Q: How does a binder grip a site where acidic side chains and a pair of arginines surround small patches of exposed valine? The target is a nuclear transport factor 2 family protein from a Dehalococcoidia bacterium, and the binder is a 78-residue helical minibinder.

Target: MGVKPPTLEEHLEIEAIKQLRVLYSQLFDGLRTDEMAMLFTEDAVCEFSDDLPYGDWVGRDEIREQYRKVAGNASRPFSFMHATTNGWVQLTGPDSATGSWFLLDLGLGDNPNPVGLLGVYNDVYKKVDGEWFIHRTRIDHIWTQGSAGGG

Starting binder: GLSPDEIRRISESLLSWVREALDAADPDDPDATQELRFAVRVATNFFQRNPVSPELQARLARYRPRYERFLRELAASQ

The predicted pose of the binder on its target:
């Protein structure tokens, strides 16, 4: 099956949703976790595969607190970078959409190889009062440095 | 902590997700199966950790037999 060109309106909606993922990484990596949390719906869920040390985060307030903890004591913005690419966004209704994104989690520490994790984000988006939000996101872990041959 | 209204709204959203995932469940569809496992896990954990009303607790419990039947069918198909 080929790719059907979107209408102009569909294209604008898809680009707005892609901006969510751009802002997600920019805000988190820039240590602006309170603003990043506002990209999520009030009742959003962040899921992590069982092999990651995070568990499920439910609701915007918990998501905010957990991302503060994950950022830890980082003192400078962009000492880690969540590079997302190959975004595939599909509108599933006037106020709903899904997305899949490749994730490269990059950071500089004592390890000379900056690639710490390869993953796939699997997202559900929701439009609320004319604005798009992340409603559910799951990261599927592919590889973590040091667990499969990096370390 | 979450306010009572926040707990209610999140609980209702999670129940809706469980229902939709159960409706889509298929032992021959690994993606649908994983979605169902996640929805049930997240809802169960949230309901255990928060003071969710007895009415909402009962609504989650009502899905348990249906989920358990699916798990038995899945095990039989492997």
């Amino acid at each position: 099956m080929g790719v059907k060109p979107p209408t102009l309106e569909e294209h604008l909606e898809i680009e707005a949703i892609k901006q969510l993922r751009v802002l997600y990484s920019q805000l988190f990596d820039g240590l602006r976790t309170d603003e990043m949390a506002m990209l999520f719906t009030e009742d959003a869920v962040c899921e992590f595969s069982d092999d990651l040390p995070y568990g499920d985060w439910v609701g915007r307030d918990e998501i905010r607190e957990q991302y503060r903890k994950v950022a830890g004591n980082a003192s400078r913005p962009f000492s880690f970078m969540h590079a997302t690419t190959n975004g595939w966004v599909q509108l599933t209704g006037p106020d709903s959409a899904t997305g899949s994104w490749f994730l490269l989690d990059l950071g500089l520490g004592d390890n000379p190889n900056p690639v710490g994790l390869l993953g796939v984000y699997n997202d559900v988006y929701k439009k609320v009062d004319g604005e798009w939000f992340i409603h559910r996101t799951r990261i599927d872990h592919i590889w973590t440095q040091g667990s499969a041959g990096g370390g | 902590g979450l306010s009572p209204d926040e707990i209610r709204r999140i609980s209702e959203s999670l129940l809706s997700w469980v229902r939709e995932a159960l409706d889509a469940a298929d032992p021959d569809d690994p993606d649908a199966t994983q979605e169902l496992r996640f929805a049930v896990r997240v809802a169960t954990n949230f309901f255990q950790r928060n003071p969710v009303s007895p009415e909402l607790q009962a609504r989650l419990a009502r899905y348990r037999p249906r989920y358990e039947r699916f798990l038995r069918e899945l095990a039989a198909s492997q």

A: It has to cover nonpolar surface while leaving charged groups with partners or water. Its helices 1 and 2 face the target's Val45, Glu47, Arg136 and Arg138 on strands, Glu42, Asp43, Asp56 and Val58 in loops, and Asp61 on a helix. All structures and binding outcomes here are computed, not measured. Each replacement is made in the best binder so far, the incumbent.

Q: Does E6Q reduce binding to the target?

A: No, it increases predicted binding. Glu6, on binder helix 1, lies near the target's Glu42 and Asp61, all negatively charged. Glutamine keeps the length, presumably relieves the repulsion, and hydrogen bonds to Asp61. This variant becomes the incumbent.

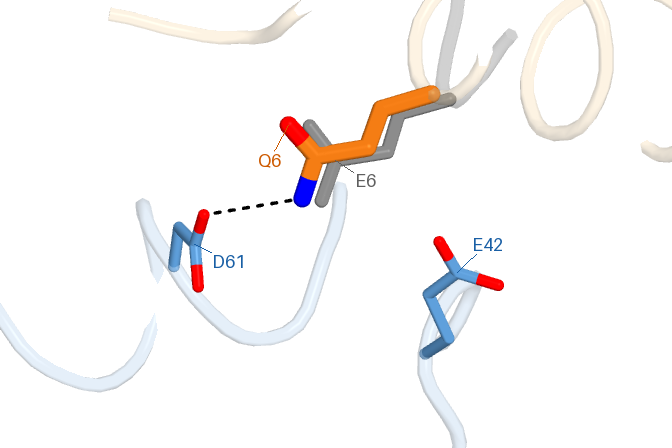
E6Q beside target Glu42 and Asp61, with the old side chain gray, the new one orange and target residues blue. In every panel, a dashed line is a polar contact in that particular model; the description keeps to bonds found in a majority of the models.

Q: Does V42L leave binding intact?

A: No, it severely impairs predicted binding. Val42, on binder helix 2, rests against the target's Val45 and Asp56. With leucine, no reliable bound arrangement emerges, so perhaps the space is too tight for a longer side chain.

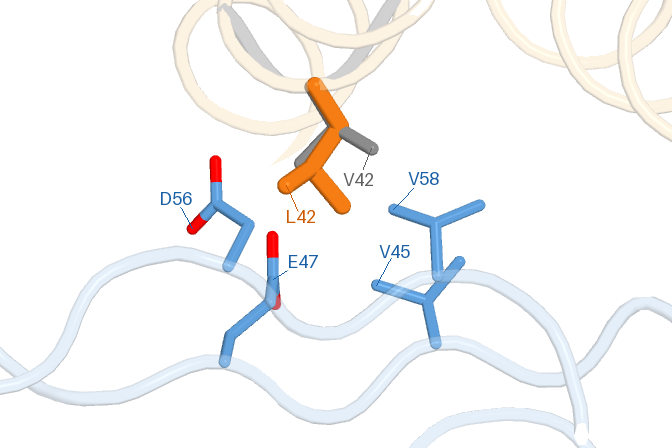
V42L laid onto the earlier design's pose, near target Val45, Glu47, Asp56 and Val58.

Q: For the Q6R variant, which way does binding move, if at all?

A: Sharply downward, in the prediction. Arginine might seem suited to the target's acidic Glu42 and Asp61, but the binder can no longer be placed with confidence. No contacts explain why, and its Gln6, bonded to Asp61, stays.

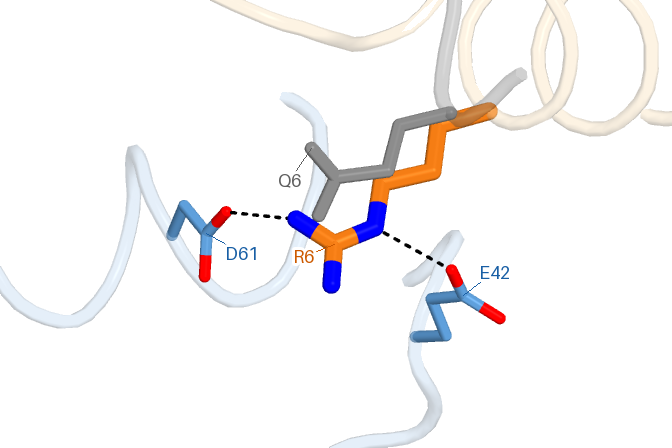
Q6R near target Glu42 and Asp61.

Q: Following L14I, how does the binder compare with the incumbent?

A: It is predicted to bind comparably. Leu14, on binder helix 1, grazes the target's Val45 and Val58, while isoleucine grazes only Val58. Elsewhere, binder Trp17 reaches target Glu47 and binder Arg41 bonds to the backbone of target Phe48, without net benefit. Leucine stays.

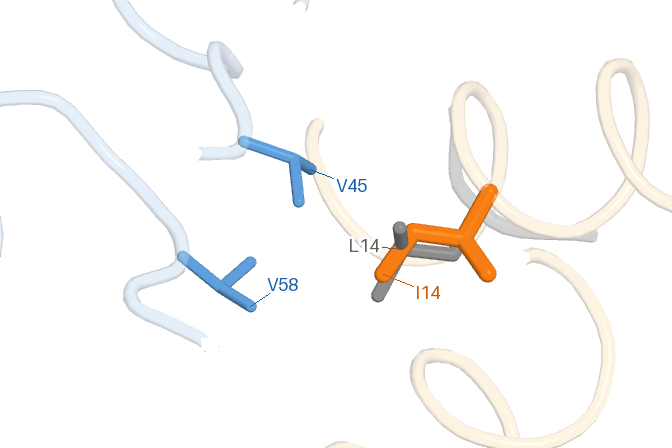
L14I beside target Val45 and Val58.

Q: If W17L were made, would binding suffer?

A: Yes, binding is expected to suffer. The broad ring of Trp17, on binder helix 1, covers the target's Val45 and Arg136, whereas leucine only brushes Arg136. Binder Phe38 trades its contact with target Arg138 for those two residues, apparently without making up the loss.

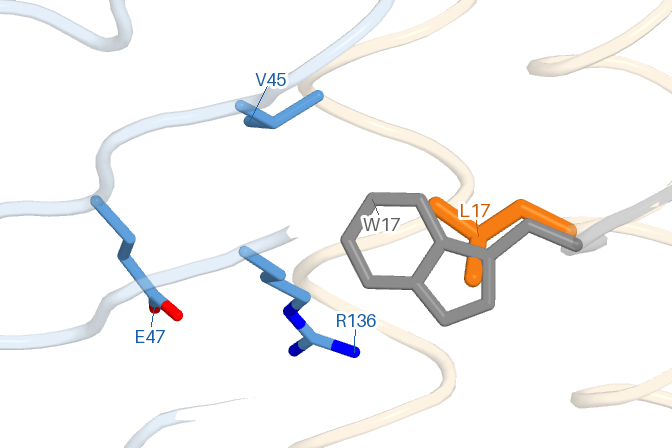
W17L facing target Val45, Glu47 and Arg136.

Q: Does N45D reduce binding?

A: Yes, predicted binding falls steeply. Asn45, on binder helix 2, just reaches the target's Asp56, and the aspartate variant has no dependable docking position. The shape hardly changes, so repulsion between neighbouring carboxylates is a plausible cause.

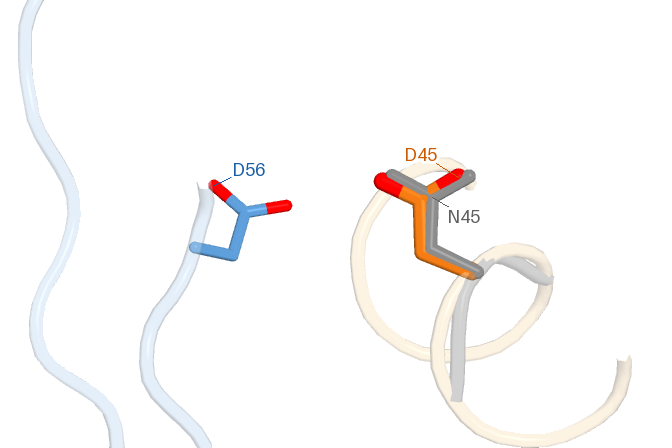
N45D laid onto the earlier design's pose, beside target Asp56.

Q: Do R9H and V42N together leave binding intact?

A: No, they badly impair it in the model, leaving the placement uncertain. In the incumbent, Arg9 forms a salt bridge with target Glu42, and Val42 sits against target Val45 and Asp56. Histidine is shorter and mostly neutral, while asparagine brings polarity to a packing site. Either could be responsible.

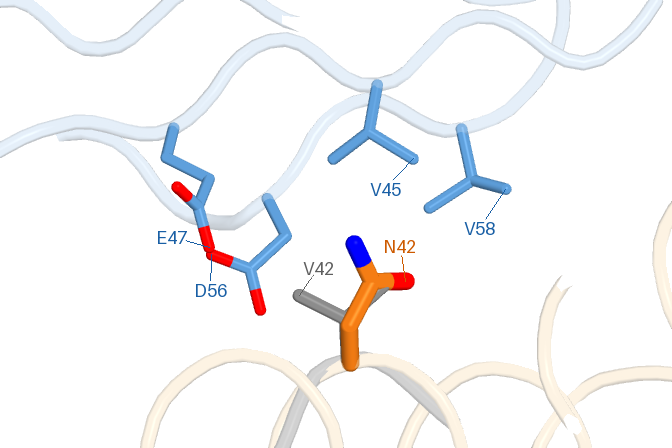
V42N laid onto the earlier design's pose, near target Val45, Glu47, Asp56 and Val58.

Q: For the variant with L2F and E35A, what is the direction of any change?

A: Downward: predicted binding deteriorates greatly, with no trustworthy complex. The binder's Leu2, in a loop, lightly touches target Asp61, and its Glu35, on helix 2, pairs with target Arg136. Alanine cannot keep that salt bridge and phenylalanine adds bulk, but their effects cannot be separated.

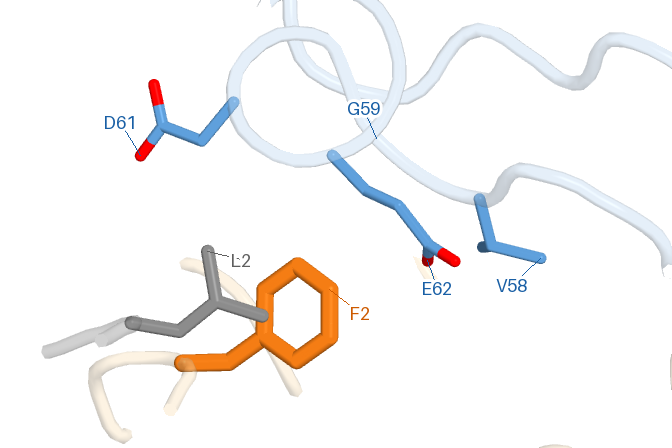
L2F near target Val58, Gly59, Asp61 and Glu62.

Q: Following F46Y and R59I, how does the binder compare with the incumbent?

A: It is predicted to bind far better, and both replacements carry forward. Tyr46, on binder helix 2, lies against target Val58 as phenylalanine does, now with a hydroxyl that may suit the polar surroundings. Binder position 59, on helix 3, has no steady target contact either way. The binder's Arg41 loses its bridge to target Asp56 and nears target Arg138. These contacts don't explain the gain, and neither replacement can take sole credit.

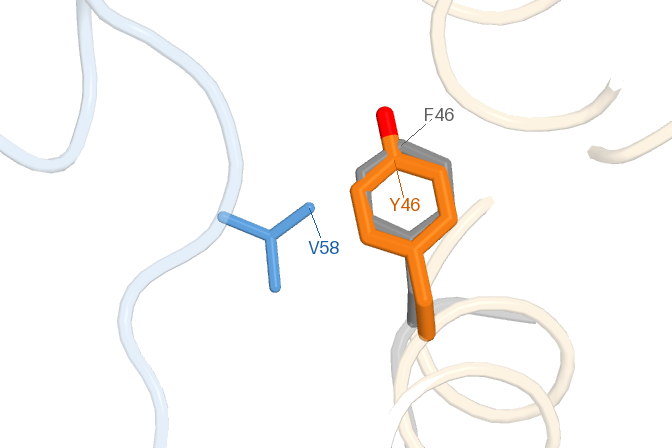
F46Y against target Val58.

Q: If W17D and R37H were made, would binding suffer?

A: Yes, heavily, by the prediction. Aspartate gives up tryptophan's packing on target Val45 and Arg136, and merely skims His135 and Arg136. Histidine on binder helix 2 removes a positive charge near target Arg138, and binder Arg41 regains target Asp56. Lost ring packing seems the likelier cause, though the pair leaves that open.

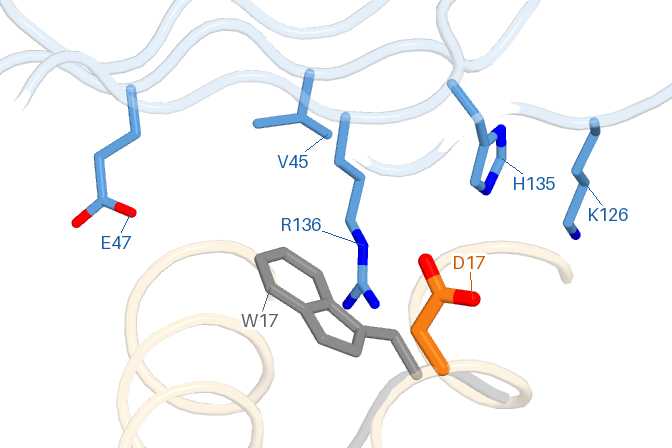
W17D near target Val45, Glu47, His135 and Arg136.

Q: Does F38Q reduce binding?

A: No, predicted binding holds. Phe38, on binder helix 2, leans on the target's Glu47 and Arg138, while glutamine keeps only Glu47. Binder Arg41 switches its salt bridge from target Asp50 to Asp56. The ring appears dispensable, but the incumbent stays.

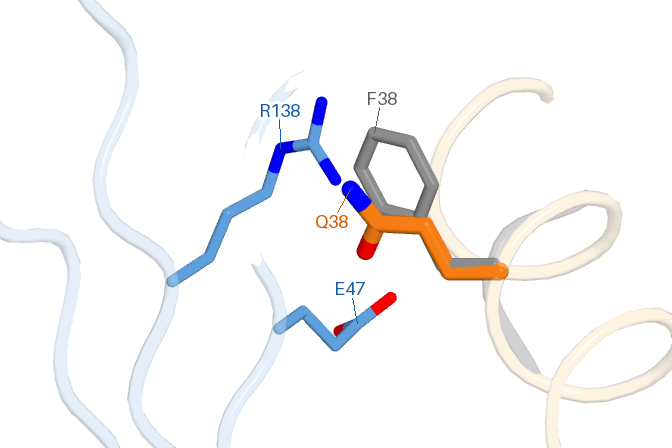
F38Q beside target Glu47 and Arg138.

Q: Does S13N leave binding intact?

A: No, it impairs modelled binding. Ser13, on binder helix 1, nestles against target Asp43 and hydrogen bonds to it. Asparagine still touches that residue but bonds to its backbone, which suggests that the small hydroxyl has the better geometry.

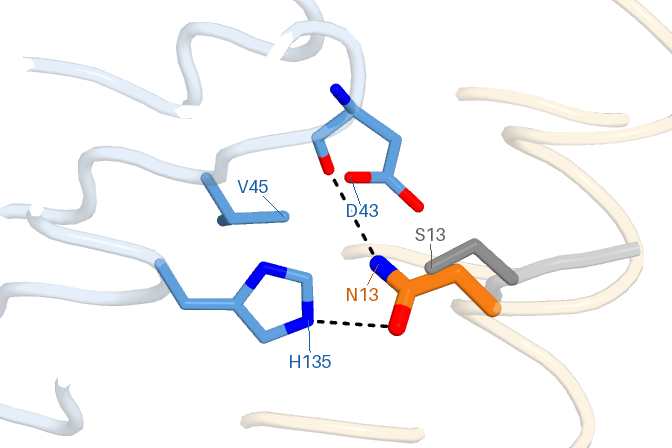
S13N near target Asp43, Val45 and His135.

Q: For the variant with F38L and V42M, does binding shift in either direction?

A: Far downward, as computed. Leucine keeps the contact with target Glu47 but loses Arg138. Methionine meets the same target residues as valine, namely Val45, Glu47 and Asp56, and binder Arg41 gains a bridge to Asp56. Crowding at binder position 42 would fit the V42L result, although this variant doesn't isolate it.

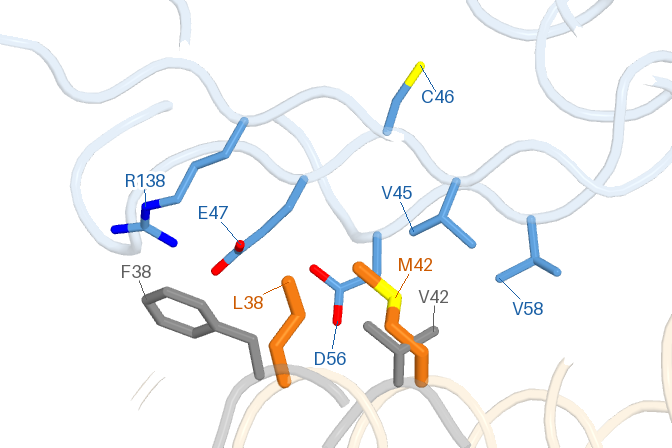
V42M and F38L with target Val45, Glu47, Asp56 and Arg138.

Q: Following L14M, how does the binder compare with the incumbent?

A: It is predicted to bind worse. The incumbent's Leu14 now sits against target Val58, and methionine reaches both Val58 and Val45. The added contact doesn't explain the decline, though ordering a more flexible side chain may carry a cost.

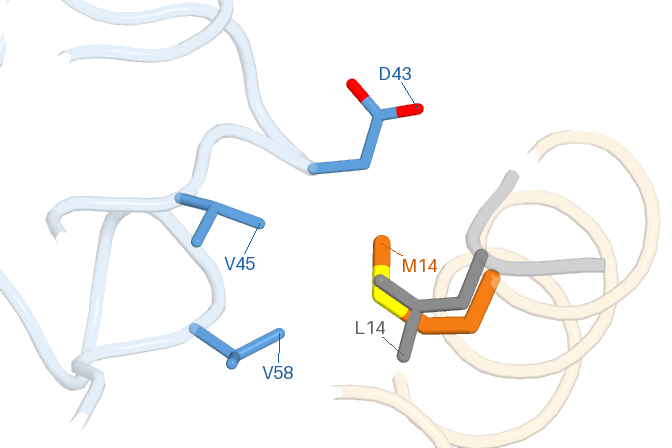
L14M near target Asp43, Val45 and Val58.

Q: If F38S were made, would binding suffer?

A: No, predicted binding would actually improve. A ring lying on the target's charged Glu47 and Arg138 gives way to a hydroxyl that hydrogen bonds to Glu47. Binder Arg41 moves from target Asp50 to Asp56, but it does so with F38Q too, so serine's bond or small size is the likelier benefit. This variant becomes the incumbent.

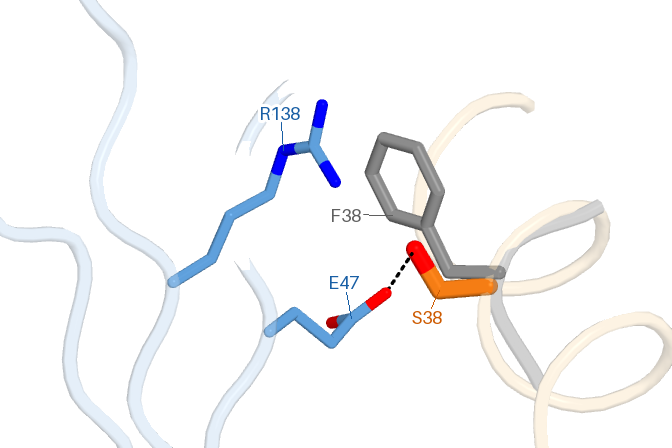
F38S beside target Glu47 and Arg138.

Q: Does W17Y reduce binding?

A: Yes, it reduces computed binding. Tyrosine stays on target Arg136 and hydrogen bonds to Glu47, but loses tryptophan's contact with Val45. Binder Glu35 also loses its bridge to Arg136, while binder Gln34 meets target Arg138. The new contacts seem a poor exchange for the larger ring's coverage.

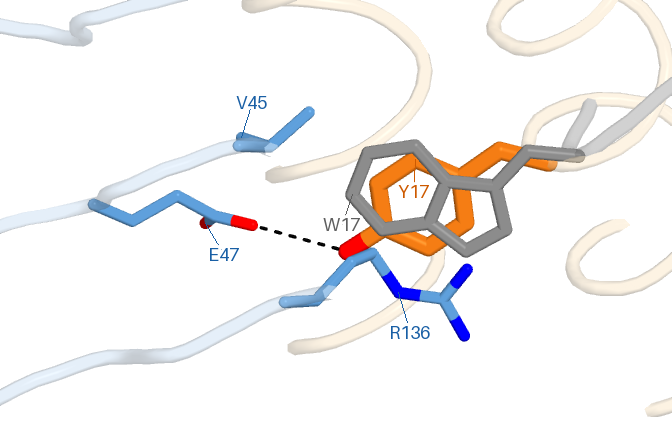
W17Y facing target Val45, Glu47 and Arg136.

Q: Does I10Y leave binding intact?

A: Yes, essentially untouched in the prediction. Ile10, on binder helix 1, contacts target Asp43. Tyrosine also spreads over the target's Glu42, Val58 and Gly59, hydrogen bonding to Glu42. Helix 2 gains contacts too, while binder Leu2 leaves target Asp61. The wider footprint brings no clear advantage, so isoleucine stays.

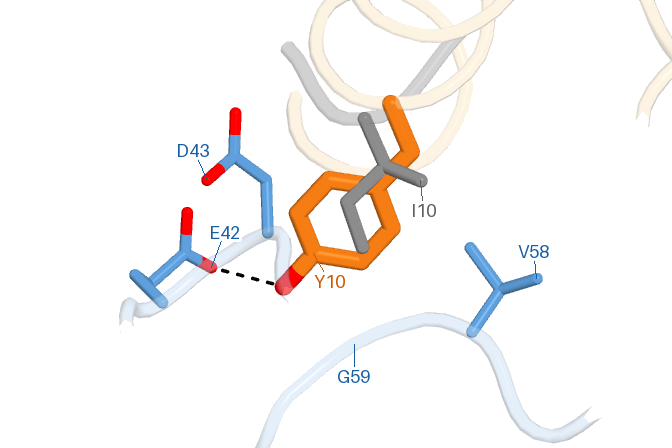
I10Y near target Glu42, Asp43, Val58 and Gly59.

Q: For the variant with E35R and R41K, what is the direction of any change?

A: No directional change is predicted, and the incumbent stays. Binder position 35 loses its bridge to target Arg136. Lysine keeps Arg41's bridge to target Glu47 and its closeness to Arg138, but drops Asp56, which binder Asn45 now hydrogen bonds. The Glu35 bridge thus looks nonessential, at least in this combination.

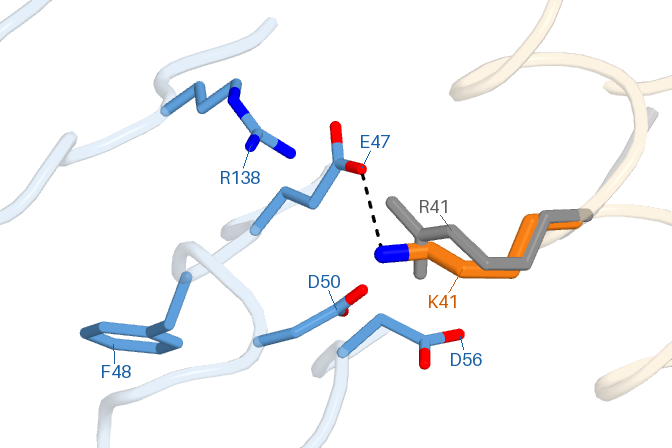
R41K among target Glu47, Asp50, Asp56 and Arg138.

Q: Following W17L in this incumbent, how does binding compare?

A: It is predicted to be far worse. Leucine again abandons target Val45 and scarcely reaches Arg136. The penalty is larger than before, possibly because the binder no longer has Phe38 to cover the vacated surface, though the two backgrounds also differ elsewhere.

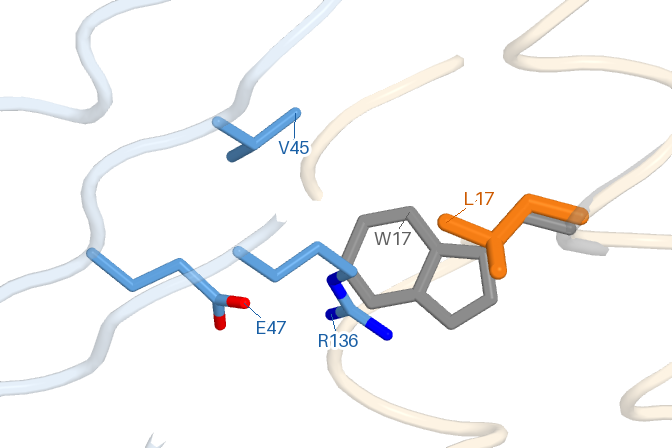
W17L beside target Val45, Glu47 and Arg136.

Q: Which design ranks best overall?

A: The one carrying E6Q, F38S, F46Y and R59I. It is predicted to bind far better than the start, with a confidently modelled interface.

Final binder: GLSPDQIRRISESLLSWVREALDAADPDDPDATQELRSAVRVATNYFQRNPVSPELQAILARYRPRYERFLRELAASQ

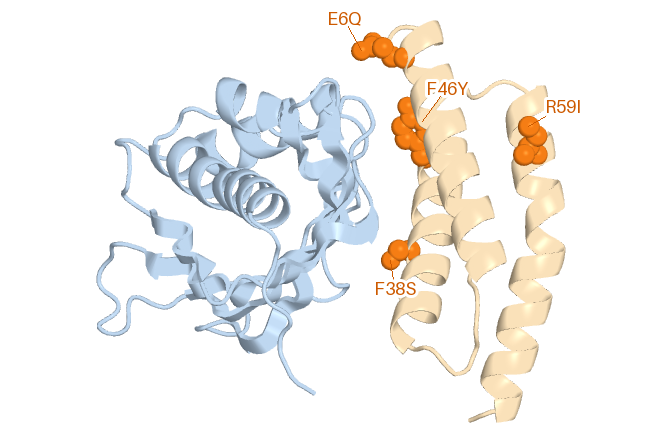
The whole final complex, with the target pale blue, the binder pale orange and side chains that differ from the start as orange spheres.

Q: What does this target want from a binder?

A: The predictions favor closely fitted nonpolar contacts: the binder's broad Trp17 over target Val45 and Arg136, its compact Val42 against target Val45, Glu47 and Asp56, and its Leu14 and Tyr46 on target Val58. The support for Tyr46 comes only jointly with Ile59.

Around these, they favor neutral hydrogen bond donors facing the target's acids: binder Gln6 to Asp61, Ser13 to Asp43 and Ser38 to Glu47. Modelled salt bridges join binder Arg9 to target Glu42, binder Arg41 to target Glu47 and Asp56, and binder Arg49 to target Glu62, though their individual worth is unknown. Binder position 10 tolerates tyrosine, and positions 35 and 41 tolerate a joint change.

In the binder, the predictions argue against smaller side chains at 17, longer ones at 13, 14 or 42, and acids at 6 or 45. They also disfavor arginine at 6, so an opposite charge, like an added contact, is no guarantee of better predicted binding.